# Substitutions in an antibody Fv against a Nocardia immunity protein

The surface covered by this antibody Fv spans a helix, several strands and their adjoining loops, and mixes hydrophobic side chains with many acidic ones. It belongs to immunity protein 8 of a polymorphic toxin system from Nocardia.

Target sequence: MNIDVALTVRGLANEREWVGTTDLLVEVFEDERLENEVFVWMGETEDGLFVRAESDYPVIFSGFFRWSAAFEDRLTRRVTALVPHARVAFDWGYPDEE

Starting design: VH: EVQLVQSGAEVKKPGESLKISCKGSGYDFTLSLIGWVRQMPGKGLEWMGIISIYNSKTRYSPSFQGQVTISADKSISTAYLQWSSLKASDTAMYYCARIDQSTDDPRILAYWGQGTLVTVSS VL: QSVLTQPPSVSGAPGQRVTISCTGSSSNIGAGYDVHWYQQLPGTAPKLLIYGNNKRHSGVPDRFSGSKSGTSASLAITGLQSEDEADYYCQSYGESRKSGVFGGGTKLTVL

This is the structural model for those sequences.
Amino acid sequence: MNIDVALTVRGLANEREWVGTTDLLVEVFEDERLENEVFVWMGETEDGLFVRAESDYPVIFSGFFRWSAAFEDRLTRRVTALVPHARVAFDWGYPDEE
Amino acid sequence: EVQLVQSGAEVKKPGESLKISCKGSGYDFTLSLIGWVRQMPGKGLEWMGIISIYNSKTRYSPSFQGQVTISADKSISTAYLQWSSLKASDTAMYYCARIDQSTDDPRILAYWGQGTLVTVSS
Amino acid sequence: QSVLTQPPSVSGAPGQRVTISCTGSSSNIGAGYDVHWYQQLPGTAPKLLIYGNNKRHSGVPDRFSGSKSGTSASLAITGLQSEDEADYYCQSYGESRKSGVFGGGTKLTVL
């Protein structure tokens, strides 16, 4: 199954939280063996600092829905352990269904 | 004040290597995304790729993947574009630009360097 | 070849309105991807004019405006001035990749 990887962590208050979240996302995608598929970058909107992870091309998954449920839970727990007020939003794309 | 200063013009021969630079000032360059754009003589703009200075992760246009290397040295606030073996067809103006990071679109080239002219001829 | 098509040139008299089109496809502009616009004055680096289809970058006069509809985008310039004579480029996503792509550029001549 081809998946556009996309997620955003918002509600970061300062440079320490911003950098720490960036480092966490890089580590997480390395652990998933997706470090070459996913681009992690930082930004700031009117609503605060954010970190975004997104794939350049669709990533091929076997059993995506089982994996994603576990991944979302683990990532959200790790992010909120680091930054309790952070909000994680997953925004997966399904190019096969388009 | 956002400022990107690129290295000077280069005159090279085919087969030579080259590394050109883009130095940032007037903002926290370490947290920046820096893009590179080619403009061949008399031609339009071509998006080449971007780099996150903090983590050195890159994203290339398919046309440029494997043709150039984008890199950074965050300790001196500098991004690089380099070739291992220049071709005459690499003759162009090369721009670096800072990405507008206030949106979720990492392709908005908000502030541009002055350009580096690269001439590759026998 | 560019996946975003612009007219090679447009012209207008001082004080008039001109528009520059940027035509894509259902897989880029038509899929809802944003369009950005750049101005390149002769002998200079490009500069950002419009981002997110219709938002002016800092310092850009309100006589520049952008819009998007269907598979196309448009840059409008009202109150045309001689200093508006430049090349204009649209930018969006490529059709087969999530990489950026520029239109071929449009030379604006002020008569």

All structures and binding changes here come from computer predictions, not from measurements. Numbering is sequential along each chain. Binder residues are labelled heavy or light, and unlabelled residues are the target's. Each design is made from the best so far, called the baseline, and compared with it.

## Heavy S102G + light R97K

Heavy Ser102 grazes Glu44 and Thr45, while light Arg97 rests against Tyr57. The binder is changed by heavy S102G + light R97K, and a large loss of predicted binding follows.

The variant cannot be placed reliably on the target. Glycine may loosen its loop, or lysine may fit less well than arginine, but the effects cannot be separated.

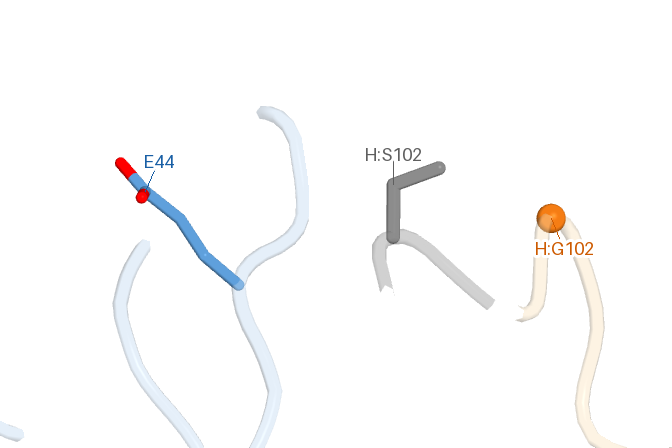
Heavy S102G near Glu44, laid onto the earlier pose, with the old side chain gray, the new residue orange and the target blue. These views use one predicted model apiece and draw its polar contacts as dashes; a bond that most other predictions lack is treated as absent in the text.

## Heavy Y54F + T103I

Heavy Tyr54 lies against Val19, Thr22, Asp23 and Met42 and hydrogen-bonds to Asp23. Heavy Thr103 brushes Trp41 and Phe50. When evaluated, Y54F + T103I hurts modelled binding severely.

No dependable structure emerges. Phenylalanine lacks the hydroxyl that bonds to Asp23, a plausible cost, although the isoleucine could also be responsible.

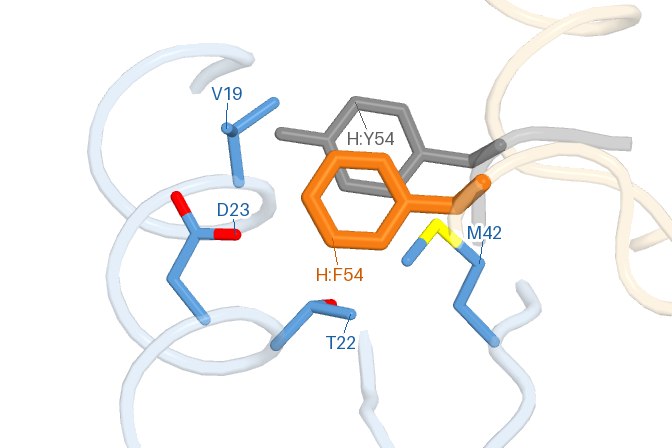
Heavy Y54F with Val19, Thr22, Asp23 and Met42.

## Heavy N55D + S102G

Heavy Asn55 hydrogen-bonds to the Val40 backbone, and heavy Ser102 just reaches Glu44 and Thr45. The N55D + S102G design is predicted to underperform the baseline.

Its placement is uncertain. Aspartate cannot donate a hydrogen bond as asparagine does, and it brings negative charge to an acidic surface. The glycine may contribute too.

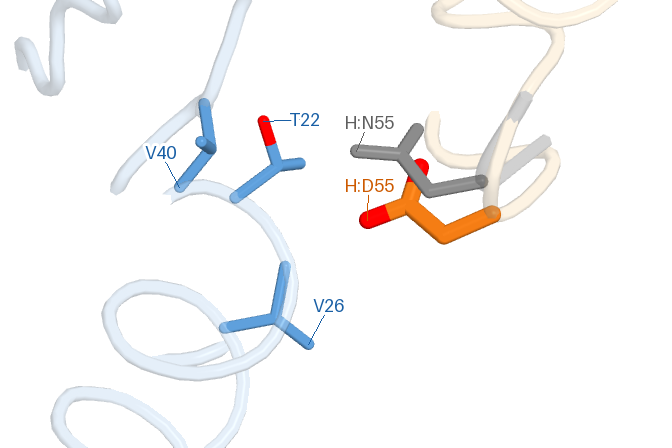
Heavy N55D with Thr22, Val26 and Val40.

## Heavy L31Y + K57D

Heavy Leu31 contacts Glu15, Trp18 and Met42, and heavy Lys57 leans on Phe39. The L31Y + K57D variant shows far better predicted binding and becomes the baseline.

Heavy Tyr31 keeps the leucine's partners, reaches Val19 and hydrogen-bonds to Glu15, while heavy Asp57 stays against Phe39. Heavy Arg59 trades its Glu54 salt bridge for bonds to the Glu35 and Val38 backbone, and heavy Pro62 meets Tyr57. Fuller coverage of the helix and this rearrangement may both help, but neither substitution is tested alone.

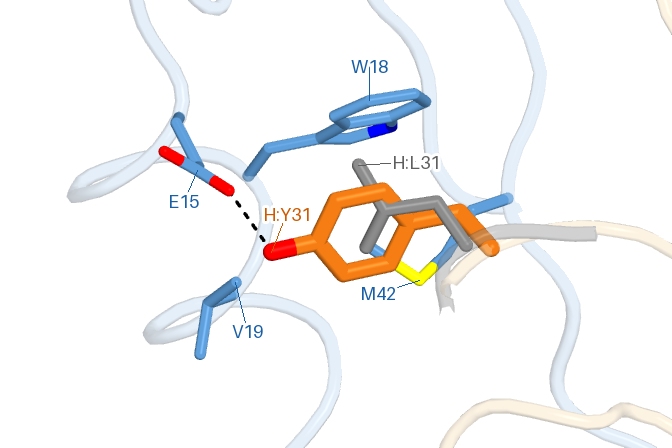
Heavy L31Y with Glu15, Trp18, Val19 and Met42.

## Heavy L33D

Heavy Leu33 sits against the rings of Phe39 and Trp41. Changing it to aspartate greatly impairs computed binding.

No reliable arrangement is found. The likely reason is that a carboxylate is costly to bury against aromatic rings and cannot replace leucine's hydrophobic contact.

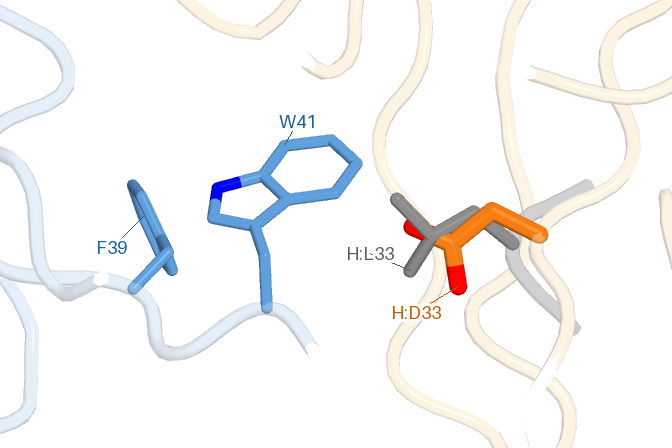
Heavy L33D with Phe39 and Trp41.

## Heavy D57N + light K98S

Heavy Asp57 touches Phe39, and light Lys98 lies along Ser55 and Asp56. Heavy D57N + light K98S neither helps nor hurts predicted binding appreciably, so the baseline stays.

Heavy Asn57 retains the Phe39 contact. Light Ser98 meets Phe39 and hydrogen-bonds to Asp56, and light Arg97 gains a salt bridge to Glu54. These contacts do not explain why no benefit appears.

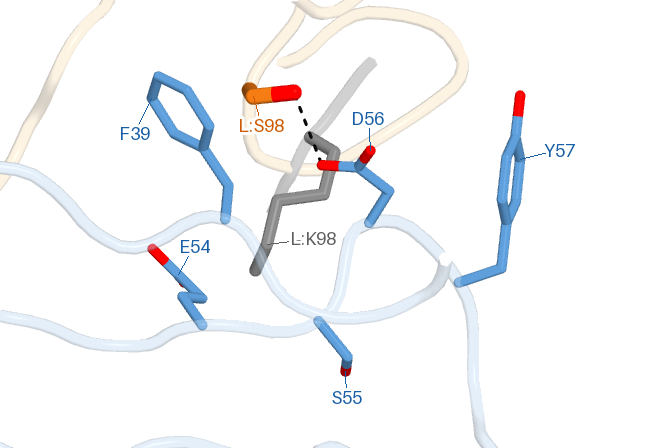
Light K98S with Phe39, Ser55, Asp56 and neighbours.

## Heavy D57K + D104E

Heavy Asp57 adjoins Phe39, and heavy Asp104 rests on Arg52. In the predictions, D57K + D104E roughly matches the baseline and is not kept.

Heavy Lys57 still touches Phe39 and forms a salt bridge with Glu30, while heavy Glu104 pairs with Arg10 and contacts Phe50. Heavy Arg59 exchanges its Glu35 and Val38 backbone bonds for the Glu54 bridge. Gains and losses may cancel, and heavy position 57 appears to need no particular charge.

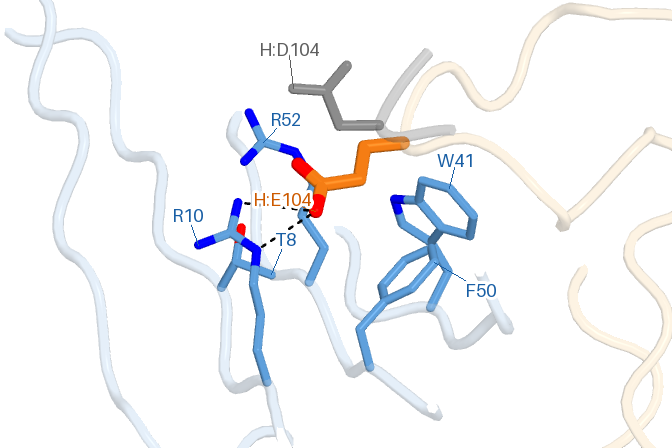
Heavy D104E with Arg10, Phe50, Arg52 and neighbours.

## Heavy Y54V

Heavy Tyr54 spans Val19, Thr22, Asp23 and Met42, with a hydrogen bond to Asp23. The Y54V variant shows poorer modelled binding.

Valine makes only glancing contact with Met42. This single substitution suggests that the position needs enough reach to meet the helix, and perhaps the hydroxyl as well.

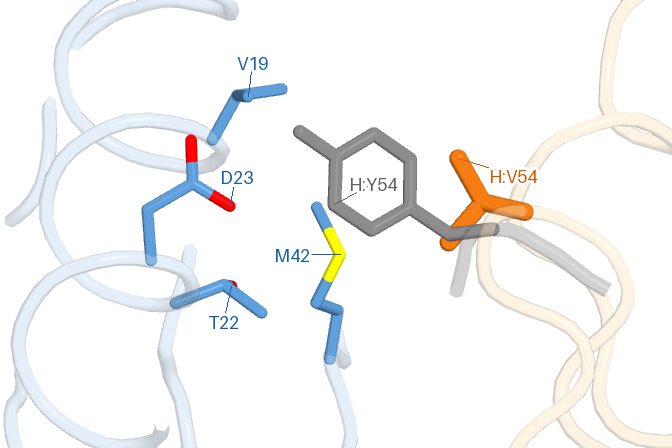
Heavy Y54V with Val19, Thr22, Asp23 and Met42.

## Heavy I50Y + Y54N

Heavy Ile50 presses on Phe39, while heavy Tyr54 covers the helix and Met42. The binder receives I50Y + Y54N, and predicted binding falls steeply.

The complex is too uncertain to read. Asparagine probably gives up helix contact, as valine does, and the new tyrosine may crowd Phe39.

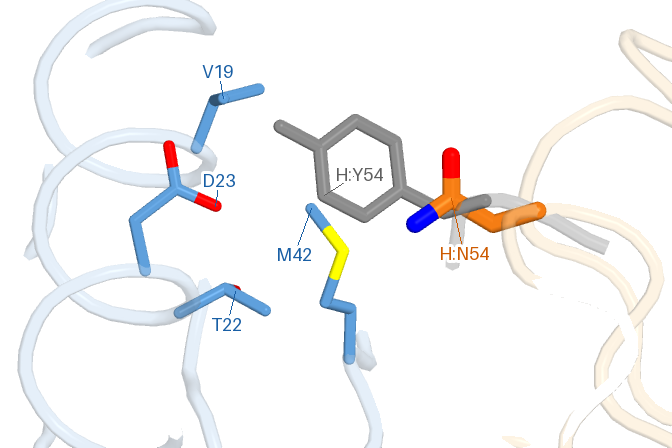
Heavy Y54N with Val19, Thr22, Asp23 and Met42.

## Heavy S52F

Heavy Ser52 contacts only Phe39. Evaluated alone, S52F helps computed binding and joins the baseline.

The ring extends across Phe39, Val40, Trp41 and Met42, although heavy Tyr54 loses touch with Met42. Phenylalanine probably buries a hydrophobic stretch of strand that serine is too small to cover.

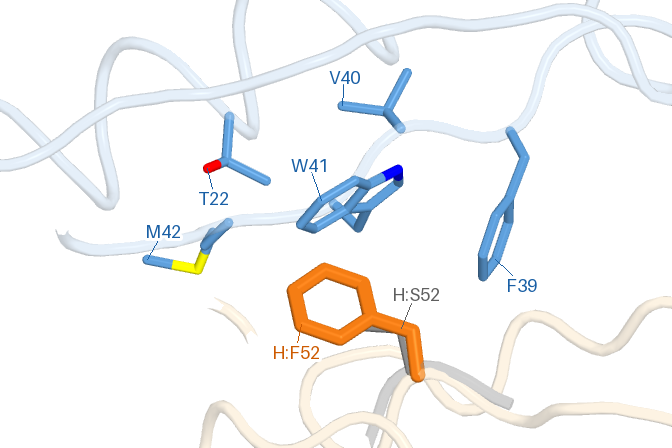
Heavy S52F with Thr22, Phe39, Val40, Trp41 and Met42.

## Light Y93R + K98S

Light Tyr93 has no persistent target contact, and light Lys98 now only skims Tyr57. The Y93R + K98S design is predicted to outperform the baseline, and both substitutions carry forward.

Light Ser98 fits against Phe39 and hydrogen-bonds to Asp56, while light Arg97 gains a bond to the Val5 backbone. Light Arg93 merely grazes Asp56, though its charge may suit this acidic region. The serine makes the same contacts without net benefit alongside heavy D57N, so it cannot be credited alone.

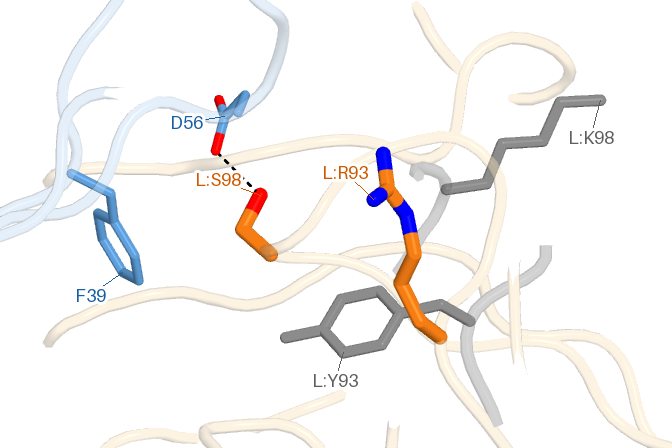
Light K98S and Y93R with Phe39 and Asp56, the old binder laid onto the new pose.

## Heavy Y31E + R59Y

Heavy Tyr31 bonds to Glu15 and covers Trp18, Val19 and Met42. Heavy Arg59 hydrogen-bonds to the backbone of Glu35, Asn36 and Val38, touches Phe39 and forms a salt bridge with Asp56. The Y31E + R59Y variant shows far poorer predicted binding.

No trustworthy pose results. Tyrosine cannot reproduce arginine's charge or spread of hydrogen bonds, which may account for the loss. Glutamate near Glu15 could add to it.

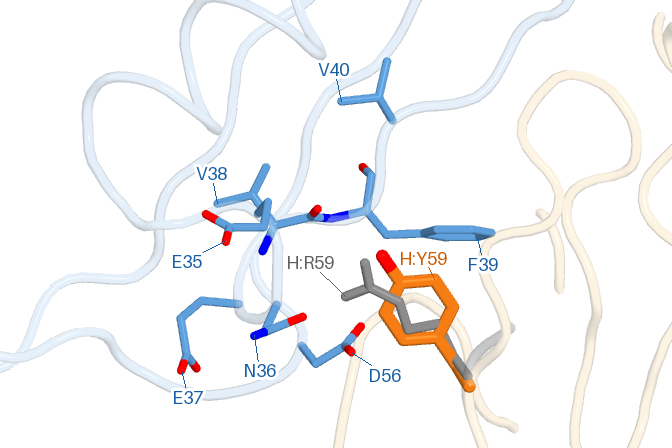
Heavy R59Y laid onto the earlier pose, with Glu35 through Val40 and Asp56.

## Heavy S102L

Heavy Ser102 lightly touches Glu44, Thr45 and Phe50. Changing it to leucine has essentially no net effect on modelled binding, and serine stays.

Leucine likewise only brushes Glu44 and Thr45, suggesting a peripheral position where extra bulk finds little to bury.

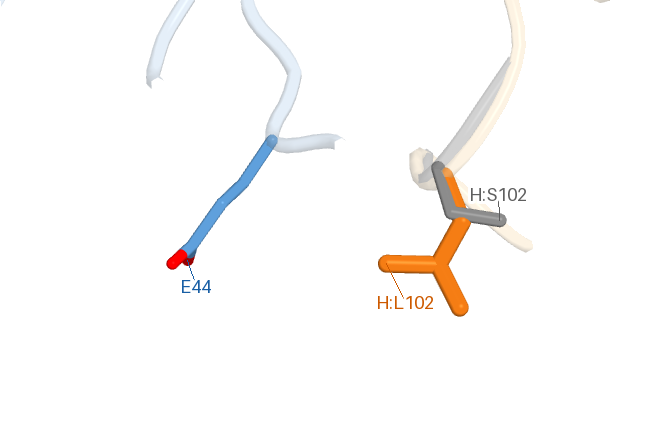
Heavy S102L beside Glu44.

## Heavy S102N + light R97Y

Heavy Ser102 skirts Glu44, Thr45 and Phe50. Light Arg97 contacts Asp4, forms a salt bridge with Glu54 and hydrogen-bonds to Val5, Ser55 and Asp56, mostly through their backbone. On evaluation, heavy S102N + light R97Y leaves predicted binding about level and is not kept.

Heavy Asn102 remains marginal. Light Tyr97 lies against Phe39 and Glu54, hydrogen-bonds to Trp41 and preserves the backbone bond to Asp56. These contacts plausibly compensate for the arginine's.

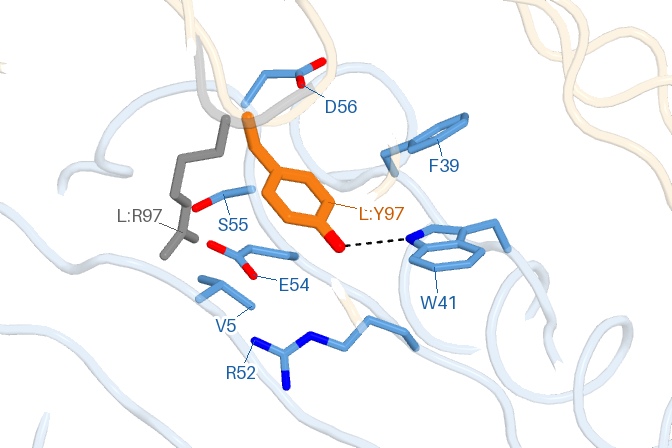
Light R97Y with Phe39, Trp41, Glu54, Asp56 and neighbours.

## Heavy Y31E + light R97Y

Heavy Tyr31 engages Glu15, Trp18, Val19 and Met42, while light Arg97 reaches Asp4, Val5 and Glu54 through Asp56. Heavy Y31E + light R97Y roughly matches the baseline in computed binding, so the baseline stands.

Heavy Glu31 keeps Trp18 and Met42 but sits near the like charge of Glu15. Light Tyr97 repeats its earlier contacts, and light Arg93 gains a salt bridge to Glu54, perhaps offsetting that repulsion. Tolerance of glutamate here points to R59Y as the likelier cause of the loss with heavy Y31E + R59Y.

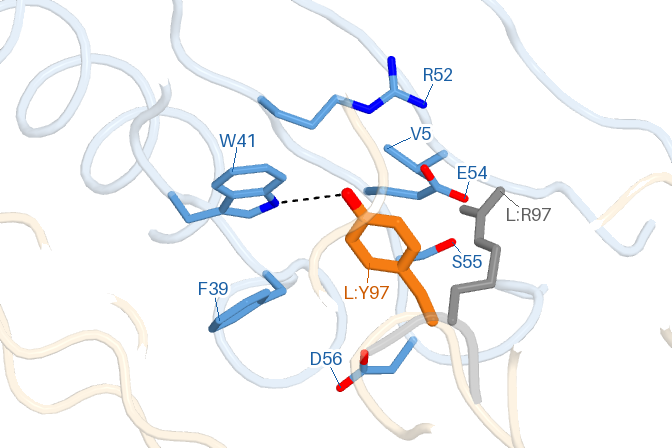
Light R97Y with Val5, Phe39, Trp41, Glu54 and neighbours.

## Heavy R59S + light S98Y

Heavy Arg59 holds the Glu35, Asn36 and Val38 backbone, and both it and light Ser98 engage Phe39 and Asp56. The heavy R59S + light S98Y variant shows poorer predicted binding.

Heavy Ser59 manages only a hydrogen bond to Asp56. Light Tyr98 adds bonds to Trp41 and Glu54, but light Arg97 loses Asp4 and its bonds to the Val5 and Ser55 backbone. Removing the heavy arginine, disturbing the light loop, or both may outweigh the gains.

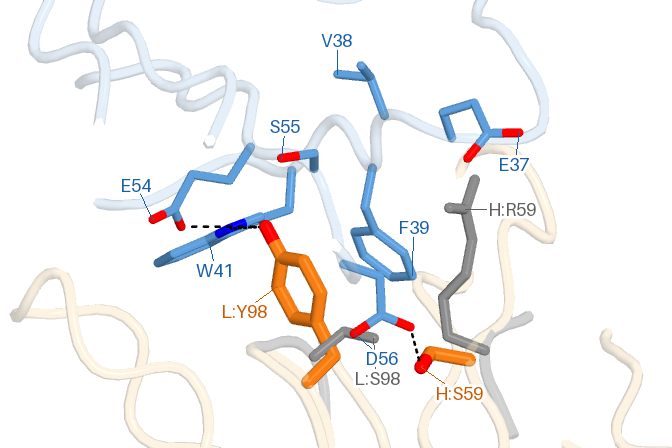
Light S98Y and heavy R59S with Val38, Phe39, Trp41, Glu54 and Asp56.

## What this target wants from a binder

The best design carries heavy L31Y + S52F + K57D and light Y93R + K98S, and is predicted to bind far better than the start.

Final design: VH: EVQLVQSGAEVKKPGESLKISCKGSGYDFTYSLIGWVRQMPGKGLEWMGIIFIYNSDTRYSPSFQGQVTISADKSISTAYLQWSSLKASDTAMYYCARIDQSTDDPRILAYWGQGTLVTVSS VL: QSVLTQPPSVSGAPGQRVTISCTGSSSNIGAGYDVHWYQQLPGTAPKLLIYGNNKRHSGVPDRFSGSKSGTSASLAITGLQSEDEADYYCQSRGESRSSGVFGGGTKLTVL

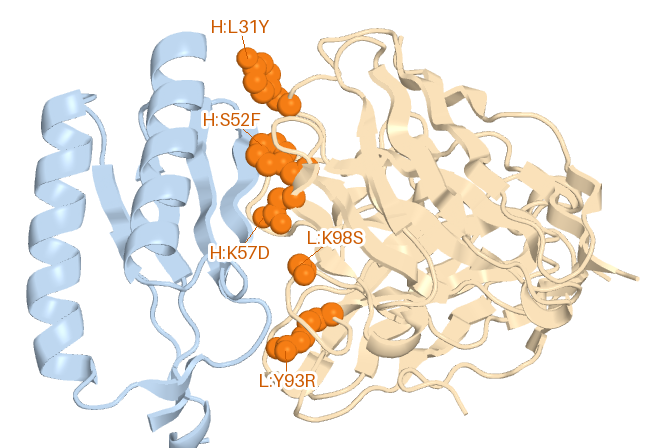
The final complex, with the target pale blue, the binder pale orange and side chains that differ from the start as orange spheres.

The predictions favor hydrophobic cover over Phe39 and Trp41, supplied by heavy Leu33, Ile50, Phe52 and Pro106, with heavy Gln101 bonding to the adjacent backbone. On the helix they favor tyrosine at heavy 54 and, less strictly, at heavy 31. Around the acidic loops they favor arginine at heavy 59, with its charge and hydrogen-bond donors, and the combination of light Arg93 with a small, polar light Ser98.

Heavy 57 accepts either charge, heavy 102 accepts leucine or asparagine, and light 97 accepts arginine or tyrosine. The predictions argue against aspartate at heavy 33 and a short side chain at heavy 54. Less certainly, because the evidence comes from paired substitutions, they also disfavor glycine at heavy 102 and the loss of heavy Arg59.